Scientist: The target is a Zn-ribbon domain-containing OB-fold protein from Bacillaceae, with this sequence: MAVDSQISRPIPDIEKNKLYGPYFQGLQNNKLLVQQCNKCEHVQWPARDFCNRCHDSKLGWKEIQQSGNVYTYSVMYRAFHPWYKDRLPYAVVAVELEEGIRMLGSYFGSDVESLECGMRMKASFDKVNEDVTVLTWIKDETK

The starting minibinder is: GGFFEFFFNFDFVMFAREIAEYAADDDDIDEVFKFGKKSERAAYELLLEALKFLREYEPDDYEKRRKFTRFIEKIERRLNQ

Folding the sequences together gives this model.
């Protein structure tokens, strides 16, 4: 019996998340994009219809750094979708980036139990299909 | 708080939804997942934000909302310190 490689990774419905269109387009181009208010220049994540600081509605998008430090993480030991069954345990990691931005990404490294807060991470842009790329974190072992 | 922090890690949103629906009646939350010891409070707070968001934006289903509520209460009890 051949291994069934047709189990697809569950992915976000980008059409239902139109506010985040530029974020998803950024991921397709190996960039992390977050909102920046056109009026007060406040940088914010997650995206909203207004600036969290001055409440103006005119928001642009800014590229931010792709490496940072683990703020917190969770280790998952149960597969609630078949795609995860061969990838246990895995983690979800919040990485602190510039401007106080914290971004969640999965971590599928085989050494998940070695994760620690403060550890350096860099973005990995995992292309799932032609329309969807997702953010994951990998260890940043740059010297 | 940022309600949408969790929508952009779909693995975490899927996990939070499935936990609420599957493990709501499970008495041992620690068998389902663990947080890093030094970051446990912060990780529980992130999970709470995801669960509260999903409870508000899911289809109106009393049993599903009750499962989210019960699980939120379990997490809040863990954070009761």
């Amino acid at each position: 019996m051949a291994v069934d490689s047709q189990i697809s990774r569950p992915i976000p419905d980008i059409e239902k998340n139109k506010l985040y269109g530029p974020y998803f387009q950024g991921l397709q181009n190996n960039k992390l994009l977050v909102q920046q208010c056109n009026k007060c220049e406040h940088v914010q994540w997650p995206a909203r219809d207004f600036c969290n600081r001055c409440h103006d509605s005119k928001l642009g998008w800014k590229e931010i750094q792709q490496s940072g430090n683990v703020y917190t993480y969770s280790v998952m030991y149960r597969a609630f979708h078949p795609w995860y069954k061969d990838r246990l345990p895995y983690a979800v990691v919040a990485v602190e980036l510039e401007e106080g931005i914290r971004m969640l990404g999965s971590y599928f490294g085989s050494d998940v139990e070695s994760l620690e807060c403060g550890m350096r991470m860099k973005a990995s842009f995992d292309k799932v299909n032609e329309d969807v790329t997702v953010l994951t974190w990998i260890k940043d072992e740059t010297k | 708080g940022g309600f949408f922090e969790f929508f952009f890690n779909f693995d975490f949103v899927m996990f939070a939804r499935e936990i609420a629906e599957y493990a709501a009646d499970d008495d041992d939350i620690d068998e389902v997942f663990k947080f890093g010891k030094k970051s446990e409070r912060a990780a529980y707070e992130l999970l709470l934000e995801a669960l509260k968001f999903l409870r508000e934006y899911e289809p109106d289903d009393y049993e599903k909302r009750r499962k989210f509520t019960r699980f939120i209460e379990k997490i809040e009890r863990r954070l009761n310190q």

All structures and binding effects here are computed, not measured.

The first mutant is F33I+G36A, in the binder's strand and a loop. With no reliable starting pose, the old contacts are unknown. Is it predicted to be stronger, weaker or unchanged?

Colleague: Weaker, by prediction. It has no reliable pose either, so contacts can't explain why. The starting design remains the parent sequence.

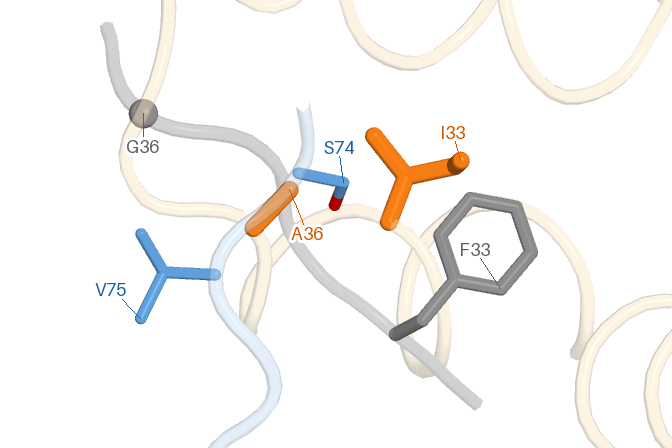
F33I+G36A near target Ser74 and Val75, with old side chains gray, new ones orange and target residues blue. These views use one predicted model apiece and draw its polar contacts as dashes; only those that persist from model to model count as bonds in the text.

Scientist: Is N9Y+D11I, replacing polar residues in a binder loop and the second helix, likely to strengthen predicted binding?

Colleague: No, it probably weakens it. The binder still has no dependable placement from which to read a cause.

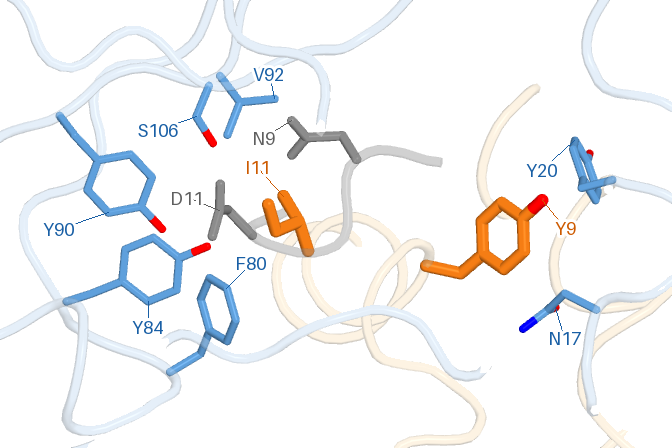
N9Y+D11I near target Tyr20, Tyr84 and Ser106.

Scientist: Explain what D11A+S39I does. It removes that same aspartate and a loop serine.

Colleague: It is predicted to impair binding. The pose stays uncertain, though both mutants lacking binder Asp11 have fared worse.

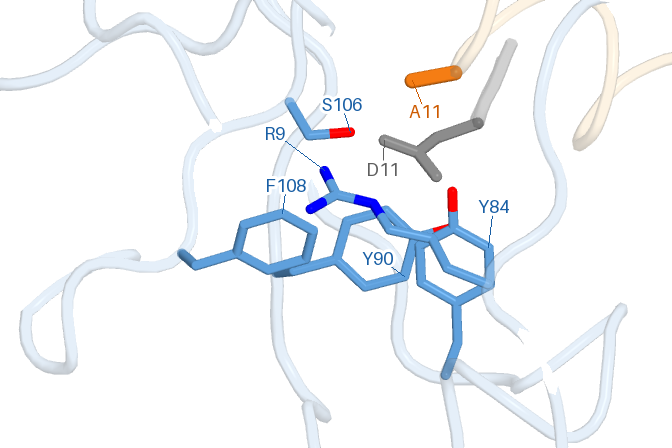
D11A near target Arg9, Tyr84 and Ser106.

Scientist: F3P+F10V replaces phenylalanines near the binder's N-terminus and in its second helix. Stronger, weaker or no change?

Colleague: Stronger in the predictions, and it becomes the parent sequence. A credible pose appears, with binder Val10 against target Pro10, Ile11 and Pro12, while binder Pro3 makes no consistent contact. Valine may fit where a ring was too bulky, but the two effects can't be separated.

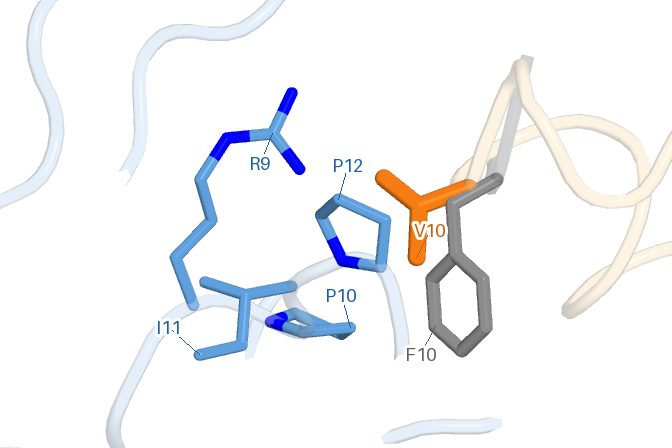
F10V beside target Pro10, Ile11 and Pro12.

Scientist: Next is F8Y+K34Y. Binder Phe8, in the first helix, contacts target Tyr20, Tyr23, Trp45 and Leu104. Binder Lys34, in the strand, pairs backbones with target Val75 and lies against Tyr77. Is this mutant predicted to bind more strongly?

Colleague: No, it is probably neutral, so the parent sequence stays. Binder Tyr8 keeps those contacts and adds hydrogen bonds to target Trp45 and the Leu104 backbone, but binder Tyr34 only grazes its partners. Gain and loss may cancel.

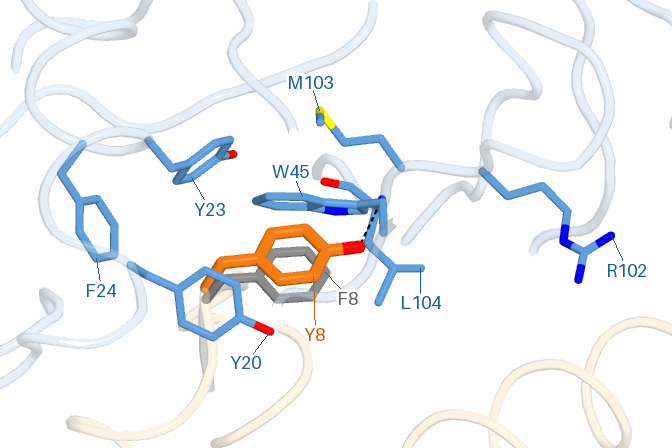
F8Y among target Tyr20, Tyr23, Trp45 and Leu104.

Scientist: What does E5D+F8K do? It replaces that same Phe8, along with binder Glu5, which has a backbone-mediated hydrogen bond with target Tyr20.

Colleague: It severely impairs predicted binding, and the pose becomes unreliable. A charged lysine probably suits that aromatic patch poorly, though E5D could contribute.

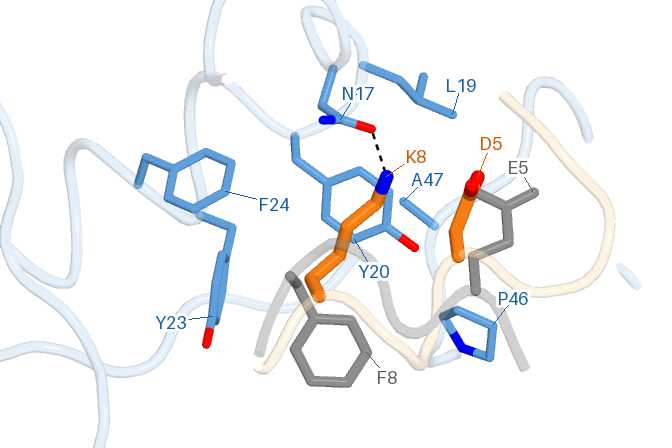
E5D+F8K near target Asn17, Tyr20 and Tyr23.

Scientist: E31D+S39E alters two binder loops. Glu31 brushes target Arg78, and Ser39 rests on target Thr72 with a hydrogen bond involving backbone. Which bin: stronger, weaker or unchanged?

Colleague: Unchanged, as modelled. Binder Asp31 remains peripheral, and Glu39 keeps the bond while reaching target Cys117. That bond apparently doesn't require serine.

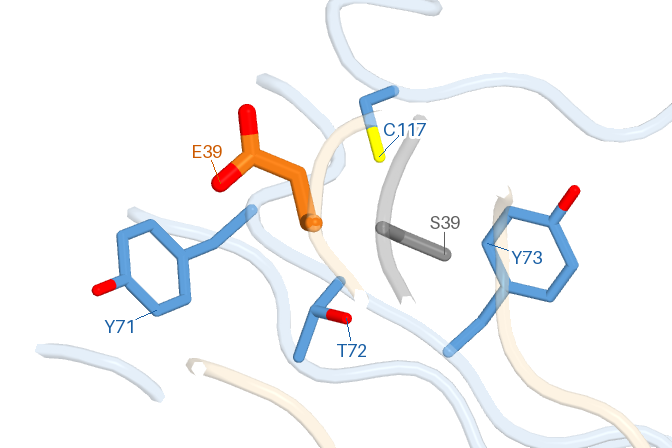
S39E near target Thr72 and Cys117.

Scientist: In F4N+V32Q, binder Phe4 has no stable contact, while the binder's loop residue Val32 pairs backbones with target Tyr77 and touches Arg78 and Phe80. Is this expected to strengthen binding?

Colleague: No, probably neutral. Binder Asn4 skims target Asn17. Binder Gln32 keeps the backbone pairing and trades nonpolar contact for a hydrogen bond to target Arg78, perhaps an even exchange.

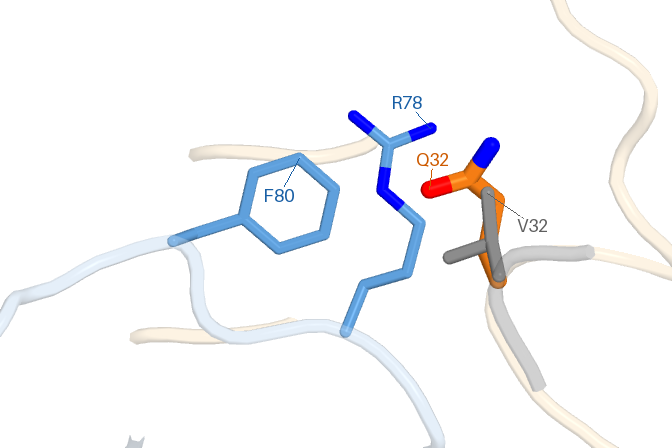
V32Q beside target Arg78 and Phe80.

Scientist: Explain the effect of N9G+D26E. Both are in binder loops, with Asn9 against target Leu104 and Asp26 lacking a regular partner.

Colleague: Predicted binding falls sharply, and no trustworthy pose remains. I suspect the glycine, which removes a contacting side chain and may loosen the link between the first two helices.

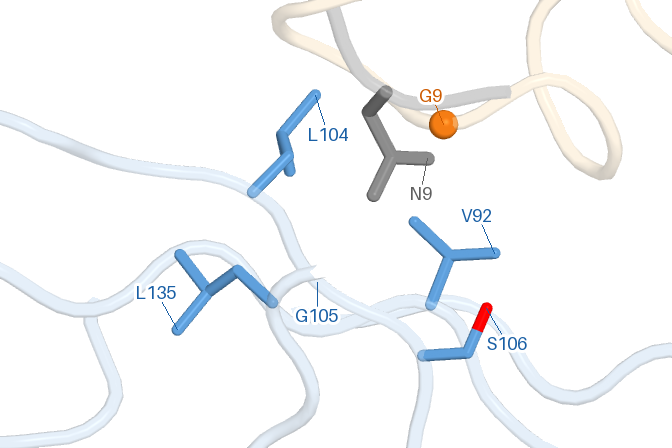
N9G near target Leu104, Gly105 and Ser106.

Scientist: E5D+E18R revisits Glu5 and changes binder Glu18, which meets target Phe80 from the second helix. Stronger, weaker or the same?

Colleague: About the same, by prediction. Binder Arg18 still meets target Phe80, and Asp5 only brushes target Asn17. Binder Phe6 gains contacts as Phe8 loses some. Since E5D is tolerated here, F8K looks the likelier cause of the earlier collapse.

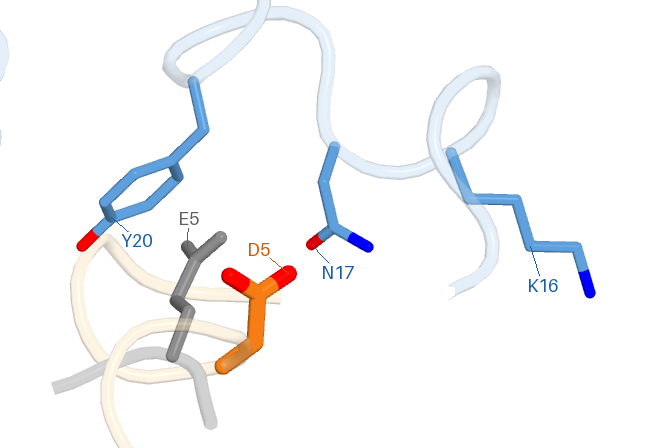
E5D near target Lys16, Asn17 and Tyr20.

Scientist: E18K+F33I changes Glu18 again, plus binder Phe33, which lies against target Met76. Is it likely to strengthen modelled binding?

Colleague: Yes, the predicted gain is large, and this becomes the parent sequence. Binder Lys18 stays on target Phe80, Ile33 contacts target Ser74, and Ser39 gains a hydrogen bond to target Thr72.

Beta-branched isoleucine favors strands and may seat this one better. Neither change is isolated, though, and F33I fared worse alongside G36A in the starting design, so context seems to matter.

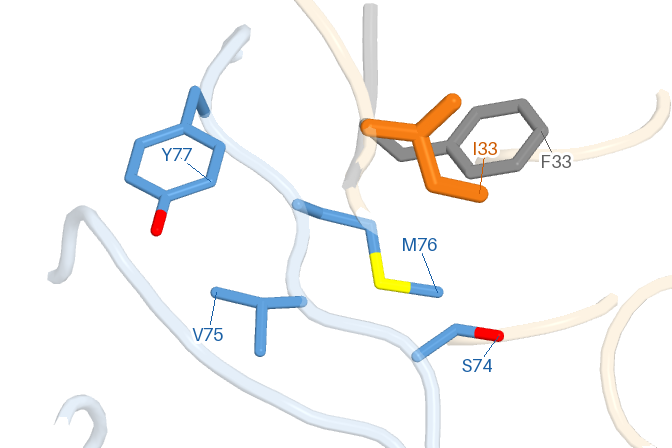
F33I beside target Ser74, Val75 and Met76.

Scientist: What about F4N+K38G? Binder Phe4 now leans on target Tyr20, and the binder's loop residue Lys38 has no lasting contact.

Colleague: It enhances predicted binding and is carried forward as the parent sequence. Binder Asn4 grazes target Tyr20 and Pro46, and Gly38 has no consistent partner. Binder Phe6 gains target Pro12, Asp13 and Asn17, while Phe8 leaves the aromatic patch.

A similar rearrangement earlier brought no gain, so contacts don't fully explain this. F4N was in a neutral pair before, which hints that glycine helps the loop turn.

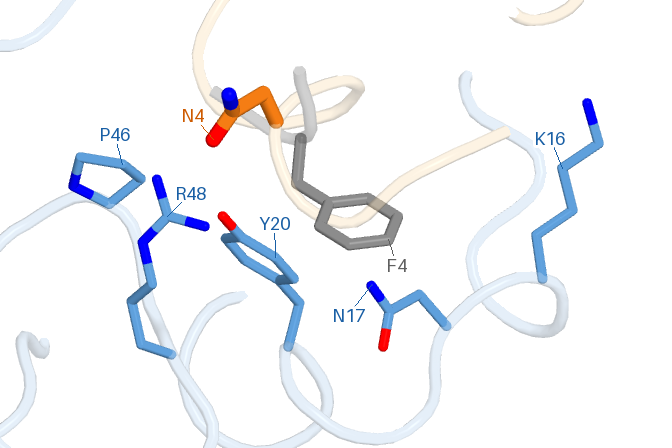
F4N near target Asn17, Tyr20 and Pro46.

Scientist: In F6E+G36Y, binder Phe6 sits among target Pro12, Asp13, Asn17, Tyr20 and Phe24, and binder Gly36 pairs backbones with target Tyr73. Which bin?

Colleague: Much weaker in the predictions, with no reliable pose. Glutamate puts a charge where a ring nestled, and tyrosine may crowd the backbone pairing. Either could be responsible.

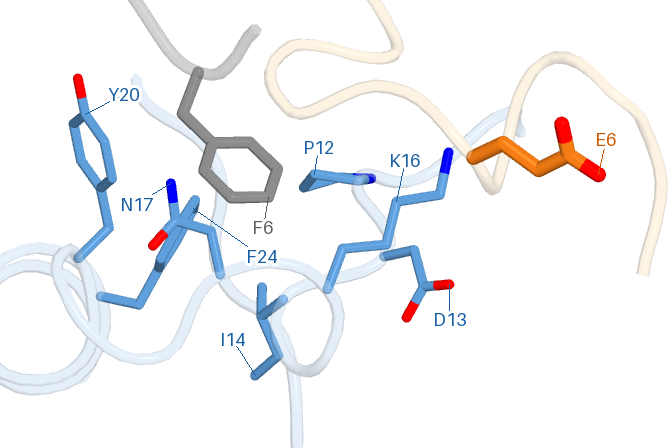
F6E near target Pro12, Asp13, Tyr20 and Phe24.

Scientist: V10I+D11N changes the second helix. Binder Val10 touches target Ile11 and Pro12. Binder Asp11 forms a salt bridge with target Arg9, hydrogen-bonds to Tyr84 and Ser106, and contacts Phe108. Is predicted binding likely to improve?

Colleague: No, it is predicted to weaken greatly, and the placement becomes uncertain. Asparagine has aspartate's shape but no charge for the salt bridge. The larger isoleucine might also crowd its site.

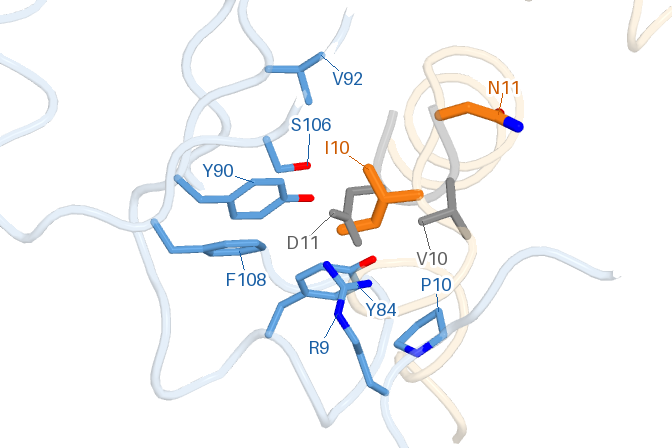
V10I+D11N near target Arg9, Pro10, Tyr84 and Ser106.

Scientist: Explain what F12M+S39D does. Binder Phe12, in that helix, contacts target Met76 and Val92, and Ser39 still sits on target Thr72.

Colleague: It strongly impairs modelled binding. Binder Met12 keeps only target Val92, Asp39 keeps its backbone-mediated bond but stops packing, and binder Phe7 loses target Trp45 and Pro46. Glutamate was tolerated at 39, so I lean toward blaming the lost ring, which may fill this nonpolar site better than flexible methionine.

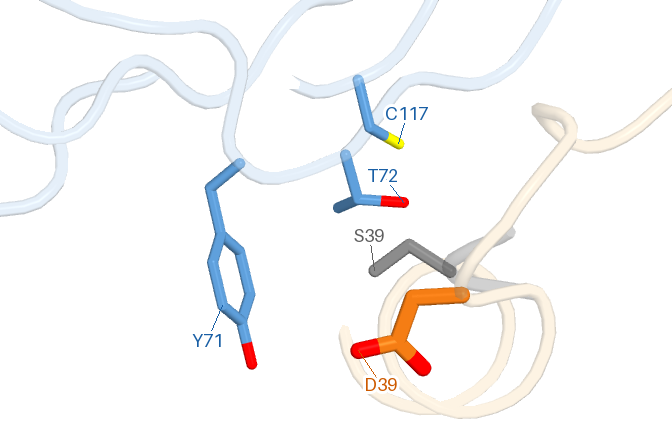
S39D near target Tyr71, Thr72 and Cys117.

Scientist: F7Q+V32A replaces binder Phe7, which lies against target Trp45 and Pro46, and Val32, still by target Tyr77, Arg78 and Phe80. Stronger, weaker or no change?

Colleague: No change is predicted, and the parent sequence stays. Binder Gln7 retains target Pro46, and Ala32 retains just the backbone pairing with target Tyr77. As with glutamine there, the main chain seems to matter more than the side chain.

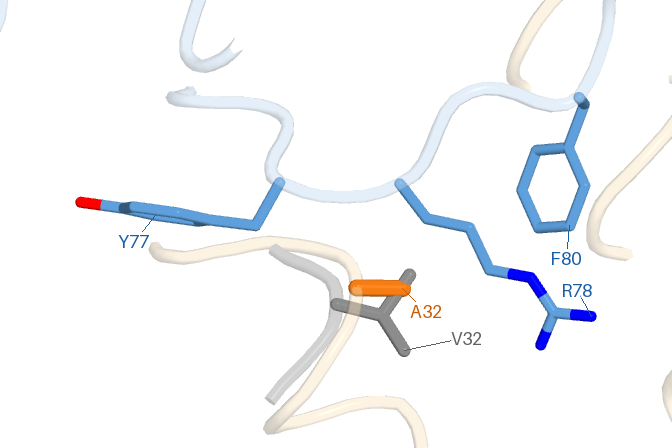
V32A beside target Tyr77, Arg78 and Phe80.

Scientist: With K34T+A42F, binder Lys34 pairs with target Val75 and touches Tyr77, and binder Ala42, in the third helix, sits against target Tyr71 and Thr72. Is it expected to strengthen binding?

Colleague: No, it probably weakens it a great deal, and the pose shifts. Binder Phe42 reaches target Tyr73, Ala94 and Leu104, but Thr34 loses its pairing, and binder Gly36 pairs with target Val75 instead. Binder Phe6 also loses contacts. The bulky ring may push the binder out of register.

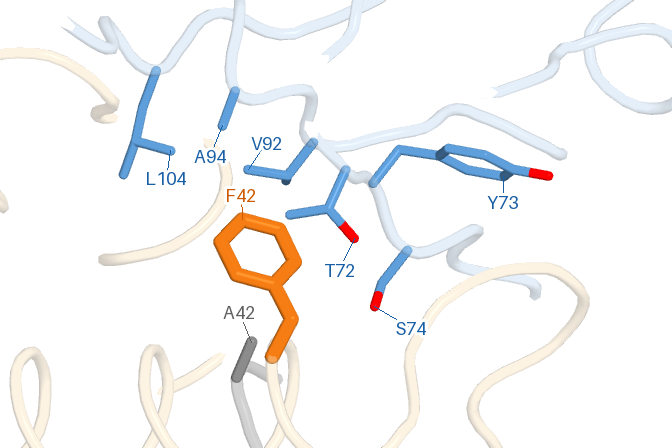
A42F among target Thr72, Tyr73, Ala94 and Leu104.

Scientist: What does E5K+D11Y do? Binder Glu5 now just brushes target Lys16, and Asp11 holds its polar network around target Arg9.

Colleague: It impairs predicted binding heavily, leaving no credible pose. Tyrosine is neutral and probably too large for aspartate's site, and binder Lys5 might repel target Lys16.

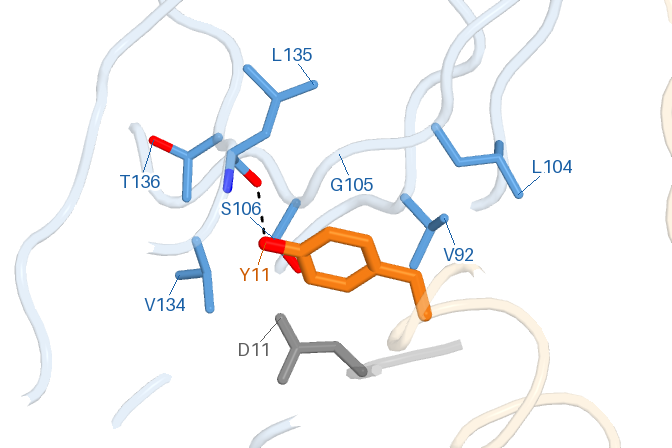
D11Y near target Val92, Leu104 and Ser106.

Scientist: D11S+L46I alters Asp11 again, along with binder Leu46, which contacts target Leu104 from the third helix. Stronger, weaker or unchanged?

Colleague: Far weaker, by prediction. Binder Ser11 keeps only the hydrogen bond to target Ser106, Ile46 contacts target Tyr71 instead, and binder Asn9 loses its own bond to target Ser106. Every mutant replacing Asp11 fares worse, which suggests its carboxylate matters, though each carries another change too.

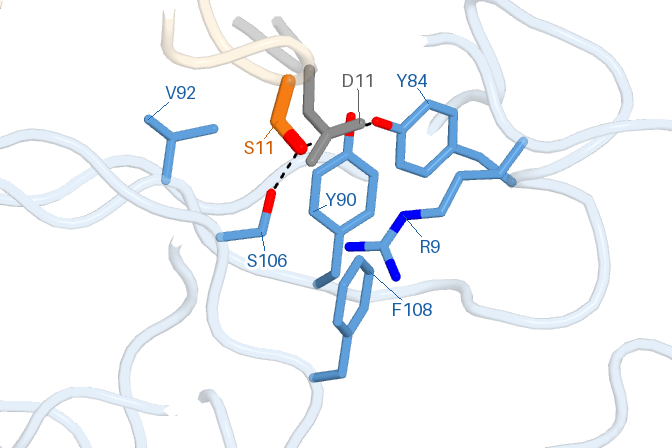
D11S near target Arg9, Tyr84 and Ser106.

Scientist: Which design is best overall?

Colleague: The one carrying F3P+F4N+F10V+E18K+F33I+K38G, which has a well-defined modelled interface and far better predicted binding than the start. Its sequence is: GGPNEFFFNVDFVMFARKIAEYAADDDDIDEVIKFGKGSERAAYELLLEALKFLREYEPDDYEKRRKFTRFIEKIERRLNQ

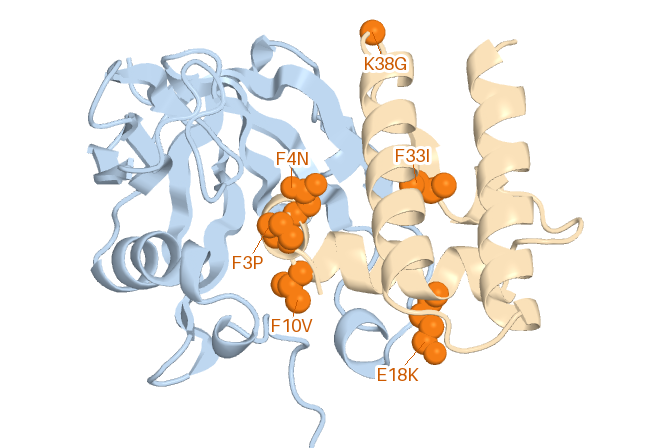
The final complex, with the target pale blue, the binder pale orange and side chains that differ from the start as orange spheres.

Scientist: What does this target want from a binder?

Colleague: Since the changes come in pairs, these are inferences. The predictions favor aspartate at binder position 11, facing target Arg9, Tyr84 and Ser106, with asparagine at 9 and a compact valine at 10. They favor aromatic rings at 6, by target Tyr20 and Phe24, and at 12, on target Met76 and Val92. Binder Phe15, Lys18, Ile19 and Tyr22 gather around target Phe80.

They also favor backbone pairing from binder positions 32, 34 and 36 to target Tyr77, Val75 and Tyr73, with isoleucine at 33, glycine at 36 and 38, a small residue at 42 and leucine at 46. Binder positions 7, 31 and 32 look tolerant. The predictions argue against removing the charge at 11, placing charges at 6 or 8, putting glycine at 9, or adding bulk at 36 or 42.